# A nanobody against an Erythrobacteraceae sulfotransferase domain

The target was a sulfotransferase domain-containing protein from Erythrobacteraceae, possibly a single domain of it.

Target sequence: MQKWRGSGRQKRSLLAADTDIVIEGFPRSANSWSVRVFAHWQRPRRLRIAHHQHSEAQVLAGVARGMPVILLLRDPADAVRSLNELDGTNLDWGLRRWIAFYRAAEQVIDKVVVATFAQATGDFGSVVKRVNERFGTEFAFGPTDDALFARITARMYDTGFPHAAREPRGAGGLPAMDPALLAAAQALYRRLAARAGAGPT

Starting nanobody (VHH): QVQLVESGGGLVRTGGSLRLSCAASGSTSIALLFKWYRQAPGLQREWIATIYPFLIPKYASSVEGRFTGSRENEETVYLYLNNLEPEDTAVYYCEVLVAGTKETYWGQGTQVTVSS

Folding the sequences together gives this model.
């Protein structure tokens, strides 16, 4: 039942021939924020955005079709812990899924714009600017200010609330994750962030 | 109606550190964002930090690198003040914007005094 309960919005989030841009990442990696901000800035144009499949297949298909692609990238411990807090996803299963997603994305890393969580949430306008430079597009972008934040999150409350604030004080507070899985994920994170020209975070 | 209580101010030497806290109460809504301001005697209130529920914090250039904001939960945030200088002496205020209402609320402030 769940697998076919997609709304018309879910179907429009699937890659299609008329997709204007792909915005994808592992869950809890600023997906809703990035998609909503992007769409808001394009108004009154209504672009078709492929998003929220959290699927490496959608990233790879977007690249294969020559579409603009934003790959959202968050520290694996942070993303997986946030997902566990949201819905109880097992931490080691979450880490394996994170690794699988980004290992596949790494194969096309030179053909996407990587946005770290800090970039997406702190200055998404600079991410869109890089998309325009990389892909020859003319997408609109602007600053991340409090008015934008309030406007975007009011809509998120209307259609579903993102995960409630997670305590960022993580000094010895990282969940009990398999150290080998975590180390492998963190090495992959550093490679992707560095190769895209993004700073670590 | 939301009430804000700032705490953690005090007297500290140059180079010292303090932790300010801001706790919101009396609302069933999730606070959208917390802002920190400060006001030295005779000066205008200055914005210094914004702490979001899920975006990275933003800081005024005058405090960036020295002050760190964090969110403990939906109703409480901290501001860690490090490497304090006499110019940081001020009353520190917290403002909260409550989600879905566009309402903002202010606390009464907490005094920070930095001595040489």
């Amino acid at each position: 039942m769940q697998k076919w309960r997609g709304s018309g919005r879910q179907k429009r989030s699937l890659l299609a021939a008329d997709t204007d841009i792909v915005i994808e990442g592992f869950p809890r990696s600023a997906n809703s924020w990035s998609v909503r901000v992007f769409a808001h800035w394009q108004r009154p144009r209504r672009l078709r955005i492929a998003h929220h499949q959290h699927s490496e297949a959608q990233v790879l298909a977007g690249v294969a079709r020559g579409m603009p692609v934003i790959l959202l990238l968050r520290d694996p411990a942070d993303a997986v812990r946030s997902l566990n807090e949201l819905d109880g996803t097992n931490l080691d299963w979450g880490l394996r899924r994170w690794i699988a997603f980004y290992r596949a994305a790494e194969q096309v890393i030179d053909k996407v714009v990587v946005a770290t969580f800090a970039q997406a949430t702190g200055d998404f306008g600079s991410v869109v600017k890089r998309v325009n430079e990389r892909f020859g597009t003319e997408f609109a972008f602007g600053p991340t200010d409090d008015a934008l934040f309030a406007r975007i999150t009011a809509r998120m409350y209307d259609t579903g609330f993102p995960h409630a604030a997670r305590e960022p004080r993580g000094a010895g507070g990282l969940p009990a994750m398999d150290p080998a899985l975590l180390a492998a994920a963190q090495a992959l994170y550093r490679r992707l962030a560095a190769r895209a020209g993004a700073g670590p975070t | 109606q939301v009430q804000l209580v700032e705490s953690g101010g005090g007297l500290v030497r140059t180079g010292g550190s303090l932790r300010l806290s801001c706790a919101a109460s009396g609302s069933t809504s999730i606070a959208l964002l917390f802002k920190w301001y400060r006001q030295a005697p005779g000066l205008q209130r200055e914005w210094i930090a914004t702490i979001y529920p899920f975006l990275i914090p933003k800081y005024a250039s005058s405090v960036e690198g020295r002050f760190t904001g964090s969110r403990e939960n939906e109703e409480t945030v901290y501001l860690y003040l490090n490497n304090l200088e006499p110019e940081d002496t001020a009353v520190y205020y917290c403002e909260v914007l409550v989600a879905g209402t566009k309402e903002t609320y202010w606390g009464q402030g907490t005094q920070v005094t930095v001595s040489s």

The site lay along the target's helical stretch from Asp146 to Tyr157, together with Trp33, Phe117, Thr121 and neighbouring loop residues such as Phe161 and His163. Numbering is sequential along each chain. All structures and outcomes were computed, and none was confirmed by experiment. Each trial made substitutions in the baseline, the best binder up to that point.

## Trial 1

A31P, P53R, K58Q and A99S altered all three CDRs of the starting binder, which had no reliable pose to read contacts from. With these substitutions, predicted affinity fell. The variant could not be placed reliably either, leaving the loss unexplained, and it was dropped.

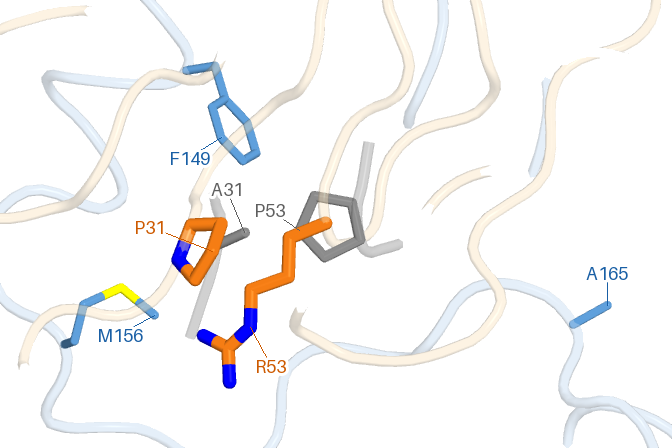
P53R and A31P near target Phe149, Met156 and Ala165, with old side chains gray, new ones orange and target residues blue. The close-ups each come from a single predicted structure, whose polar contacts are dashed; the description keeps to bonds found in a majority of the models.

## Trial 2

I30R, P53V, I56P and E103Q were also made in the starting binder. They rendered it more potent in predicted binding, and all four entered the baseline.

A defined pose emerged, with binder Arg30 against target Tyr157, Val53 against Thr153 and Tyr157, and Pro56 against Phe117. Binder Gln103 made no consistent contact. Moving a proline may have reshaped CDR2 to suit the site, but no substitution could be credited individually.

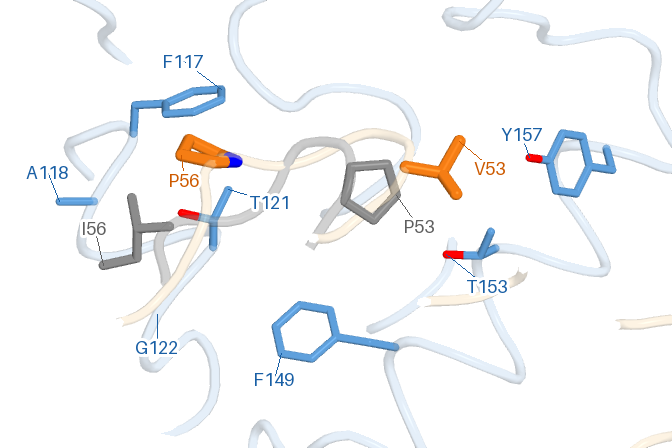
P53V and I56P with target Phe117, Thr153 and Tyr157.

## Trial 3

L32K, L33Y, F54W and K58S came together. Binder Leu32 had rested on target Ala150, Thr153, Ala154 and Tyr157, Leu33 on Asp146, and Phe54 among Thr153, Met156, Tyr157, Phe161 and His163. Lys58 had only grazed the target.

In predicted binding, the baseline held a large advantage and was retained. The variant had no dependable pose. A charge on the largely nonpolar helix face or crowding by the larger rings could have been responsible.

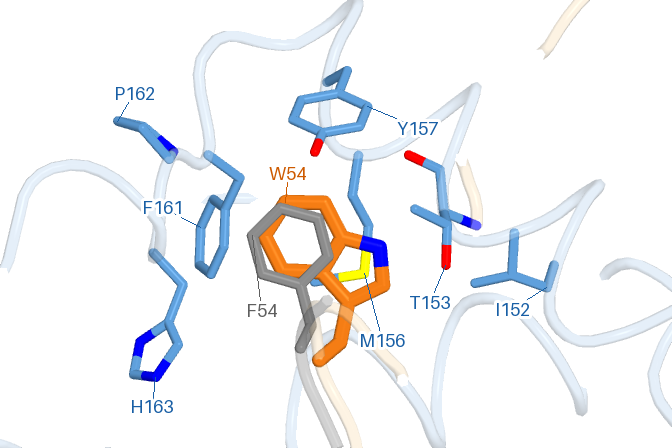
F54W laid onto the baseline pose, with target Thr153, Met156, Tyr157 and Phe161.

## Trial 4

L32N and L55I replaced the binder's helix-facing Leu32 and its Leu55, which had touched target Trp33, Thr121 and Phe149. With this pair, modelled affinity fell, and neither was kept. The pose became uncertain. Asparagine's polar amide may have suited the helix poorly, although isoleucine's effect was not separated.

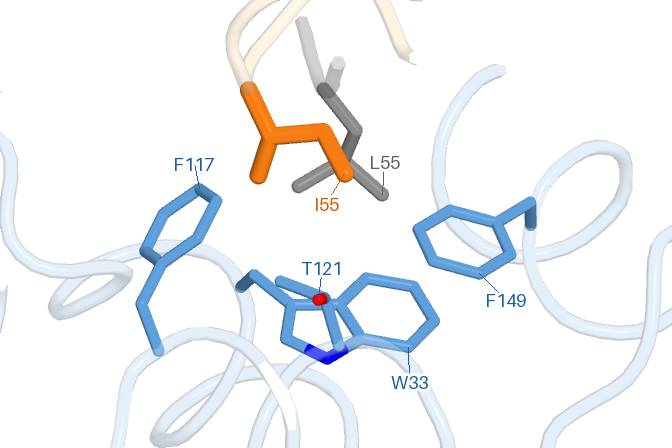
L55I with target Trp33, Phe117, Thr121 and Phe149.

## Trial 5

L32V shortened the same helix-facing leucine, while T50V replaced a threonine that had brushed target Asp146. The pair left the binder about equally potent in predicted binding, so the baseline stood.

Binder Val32 met target Phe149, Ala150 and Thr153, and Val50 had no stable contact. Binder Ala99 gained target Ala154, while Val53 lost Thr153 and Tyr157. These changes in packing may have offset one another.

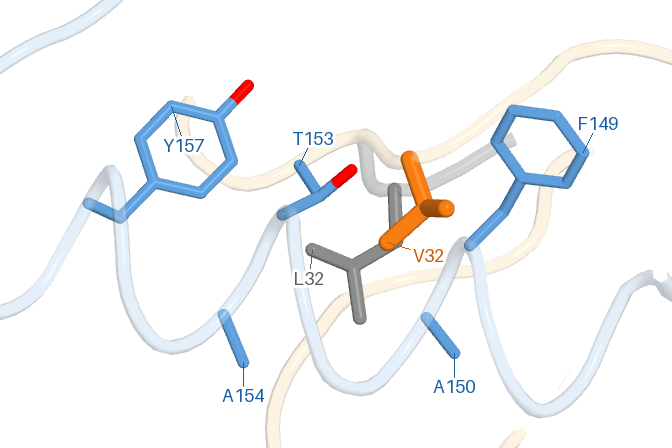
L32V with target Phe149, Ala150, Thr153 and Ala154.

## Trial 6

R30Q removed the charge from a binder side chain lying against target Tyr157. Compared with the baseline, computed binding was roughly tied, and arginine stayed. Glutamine lay against the same ring, suggesting that this contact did not require a positive charge.

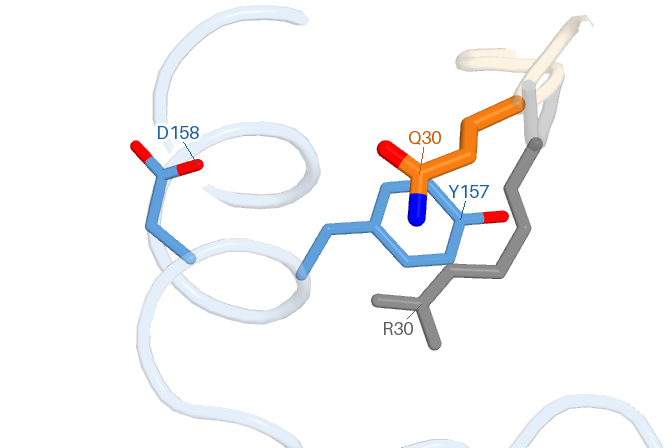
R30Q with target Tyr157 and Asp158.

## Trial 7

Y52Q and F54Y changed two CDR2 aromatics. Binder Tyr52 had hydrogen-bonded to target Asp146 and leaned on Phe149, while Phe54 had occupied the patch around Met156. With both substitutions, predicted affinity declined, and the baseline stood.

Binder Gln52 kept target Phe149 but lost the Asp146 bond. Tyr54 retained its predecessor's neighbours and added a hydrogen bond to the target's Phe161 backbone. The pose shifted, costing binder Leu33 its Asp146 contact and Ala31 its backbone bond to Tyr157, which Ser29 took up. The weaker hold on target Asp146 plausibly outweighed the gains.

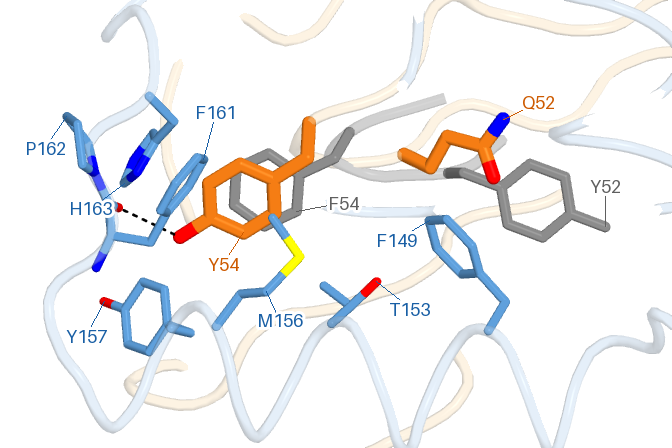
F54Y and Y52Q with target Phe149, Met156, Tyr157 and Phe161.

## Trial 8

L32Y, Y52F, V53Y and K58Y were combined. Binder Leu32 and Val53 had shared target Thr153 and Tyr157, Tyr52 had bonded to Asp146, and Lys58 had skimmed Thr121, Gly122 and Phe149.

The set rendered the binder far less potent in modelled binding and was discarded. No credible pose remained. The added rings may have crowded the helix, and phenylalanine lacked the hydroxyl for bonding to target Asp146.

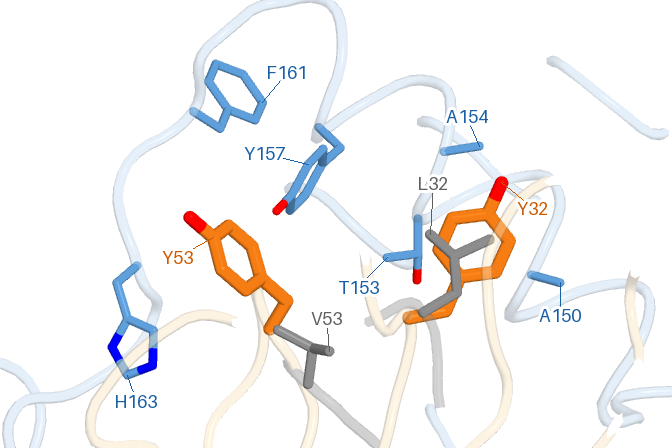
L32Y and V53Y with target Ala150, Thr153 and Tyr157.

## Trial 9

L32V alone trimmed the leucine that had covered target Ala150, Thr153, Ala154 and Tyr157. Predicted binding was essentially level with the baseline, which stayed. The contact exchanges of trial 5 recurred, tying them to Val32 and suggesting that a smaller aliphatic side chain was adequate here.

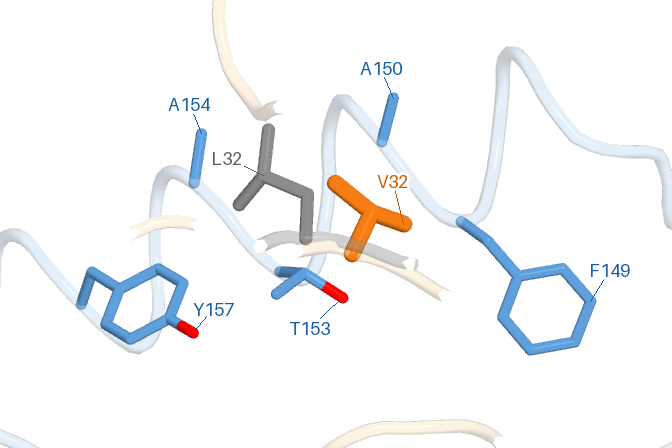
L32V with target Phe149, Thr153 and Tyr157.

## Trial 10

R30V, A31W, K35H and F54I replaced four contacting residues. Binder Arg30 and the Ala31 backbone had engaged target Tyr157, Lys35 had formed a salt bridge with Asp146, and Phe54 had sat beside Met156.

With these substitutions, computed affinity fell sharply, and none was kept. The variant had no settled placement. Losing the salt bridge, losing the phenyl ring and adding tryptophan's bulk were all possible causes.

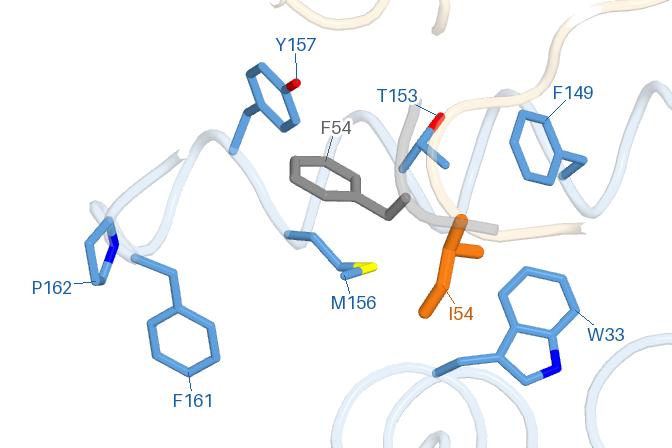
F54I with target Trp33, Phe149, Met156 and Phe161.

## Trial 11

L32N and V53T put polar groups where both binder side chains had touched target Thr153 and Tyr157. They rendered the binder much less potent in predicted binding, so the baseline remained. The pose was unresolved, but burying polar groups without hydrogen-bond partners would explain both this result and trial 4.

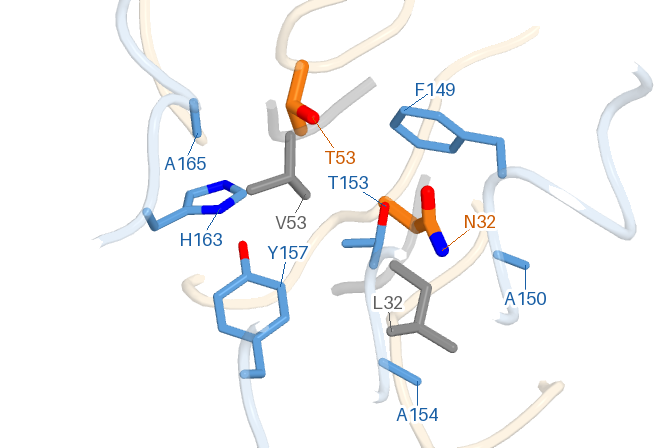
L32N and V53T with target Ala150, Thr153 and Tyr157.

## Trial 12

R30K changed the binder residue on target Tyr157, and V98L changed a CDR3 residue with no persistent target contact. In predicted binding, the advantage went to the variant, which became the baseline.

Binder Lys30 still lay on target Tyr157, and Leu98 found no regular partner. The contacts did not explain the gain.

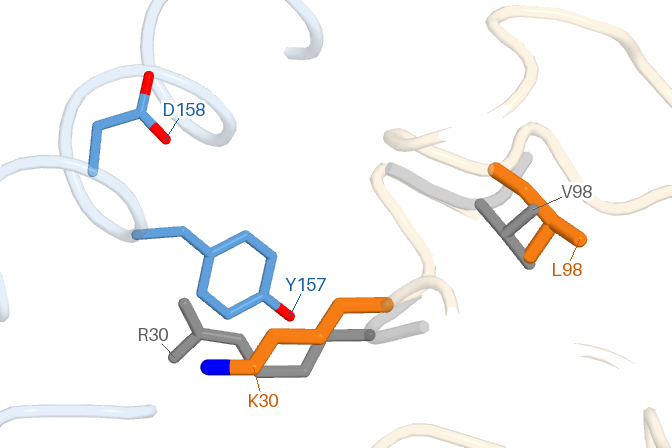
R30K and V98L with target Tyr157 and Asp158.

## Trial 13

L32H exchanged the leucine over target Ala150, Thr153, Ala154 and Tyr157 for a polar ring. With this substitution alone, modelled affinity dropped steeply, and leucine was retained. No trustworthy pose was found. Given that valine had been tolerated, this patch probably favored aliphatic side chains.

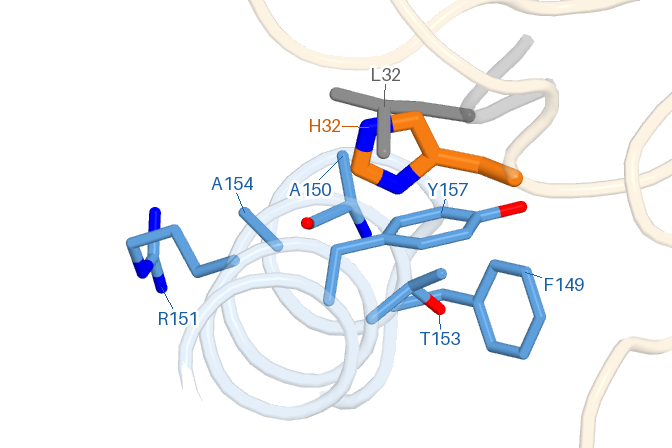
L32H with target Ala150, Thr153, Ala154 and Tyr157.

## Trial 14

L55G removed the binder side chain that had contacted target Trp33, Thr121 and Phe149. It rendered the binder more potent in predicted binding and was carried forward.

Gly55 only brushed target Phe117 and Thr121, and the pose shifted. Binder Tyr52 gained packing against target Asp146, Phe54 reached Thr121, Val53 traded Thr153 and Tyr157 for Phe149, and Pro56 left Phe117. Glycine's small size or backbone freedom may have let its neighbours seat better.

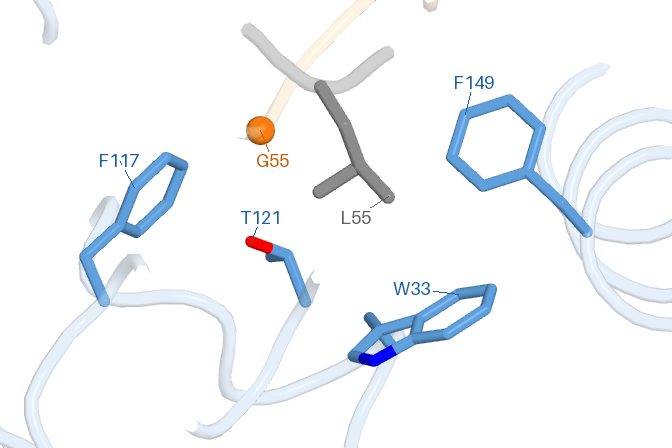
L55G with target Trp33, Phe117, Thr121 and Phe149.

## Trial 15

K30R and Y52R introduced two arginines. Binder Lys30 by then touched target Tyr157 and His163, while Tyr52 engaged Asp146 and Phe149. Against the baseline, computed binding favored the variant, and both substitutions were adopted.

Binder Arg30 kept those contacts and added a hydrogen bond to the target's Phe161 backbone. Arg52 stayed on target Phe149, formed a salt bridge with Asp146 and bonded to the Thr144 backbone. Arginine's long stem and charged, hydrogen-bonding tip likely suited both sites, though their contributions were not separated.

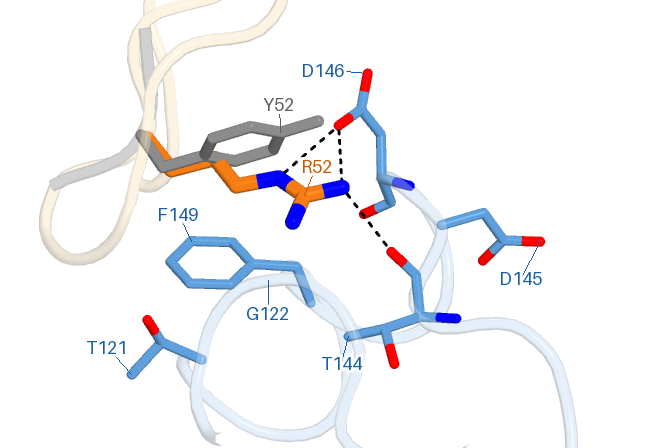
Y52R with target Thr144, Asp146 and Phe149.

## Trial 16

R30F, R52L, P56L and A99Y replaced both of those arginines, the proline now on target Thr121 and Gly122, and the alanine on target Tyr157. With this set, predicted affinity fell greatly, and the baseline stood. The variant could not be positioned with confidence. Loss of the arginines' polar bonds was a plausible cause, as was the added bulk.

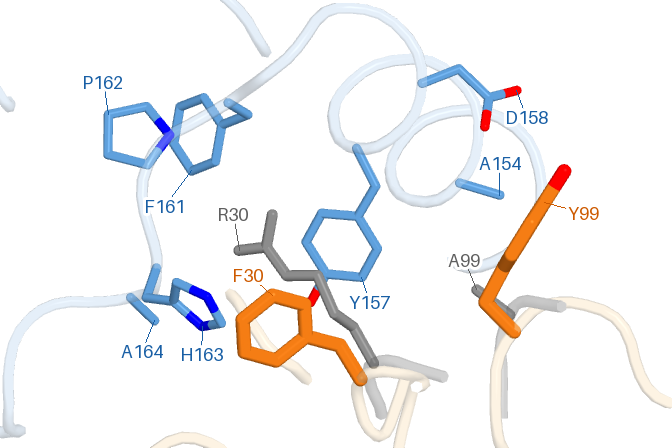
A99Y and R30F laid onto the baseline pose, with target Tyr157, Phe161 and His163.

## What the predictions favored

The best design came from trial 15. It carried I30R, Y52R, P53V, L55G, I56P, V98L and E103Q, had a confidently modelled interface, and far exceeded the start in predicted binding.

Final sequence: QVQLVESGGGLVRTGGSLRLSCAASGSTSRALLFKWYRQAPGLQREWIATIRVFGPPKYASSVEGRFTGSRENEETVYLYLNNLEPEDTAVYYCEVLLAGTKQTYWGQGTQVTVSS

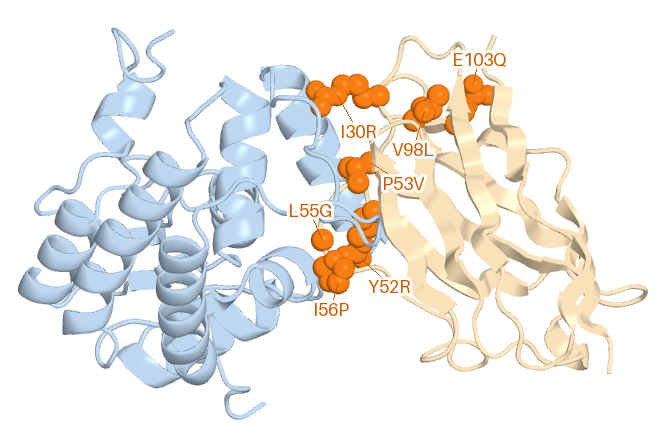
The final complex, with the target pale blue, the binder pale orange and side chains differing from the start as orange spheres.

The predictions favored a hydrophobic centre. Binder position 32 called for leucine or valine against the target helix around Ala150 and Thr153. Binder Val53 covered target Phe149, while Phe54 ended among Trp33, Thr121, Phe149, Thr153 and Met156. Glycine outperformed leucine at binder position 55, beside Pro56.

Polar contacts surrounded this centre. Binder Arg52 paired with target Asp146, Arg30 bonded to the Phe161 backbone, and the Ala31 backbone bonded to Tyr157. Binder position 30 had also accepted glutamine and lysine. In the framework, Arg71 and Glu72 formed salt bridges with target Glu167 and Arg166 respectively, and Glu74 bonded to target His163, though no trial tested these.

The clearest thing to avoid was histidine at binder position 32. On weaker evidence from combined substitutions, the predictions also disfavored other polar or aromatic residues there, replacing Phe54, and giving up position 52's bond to target Asp146.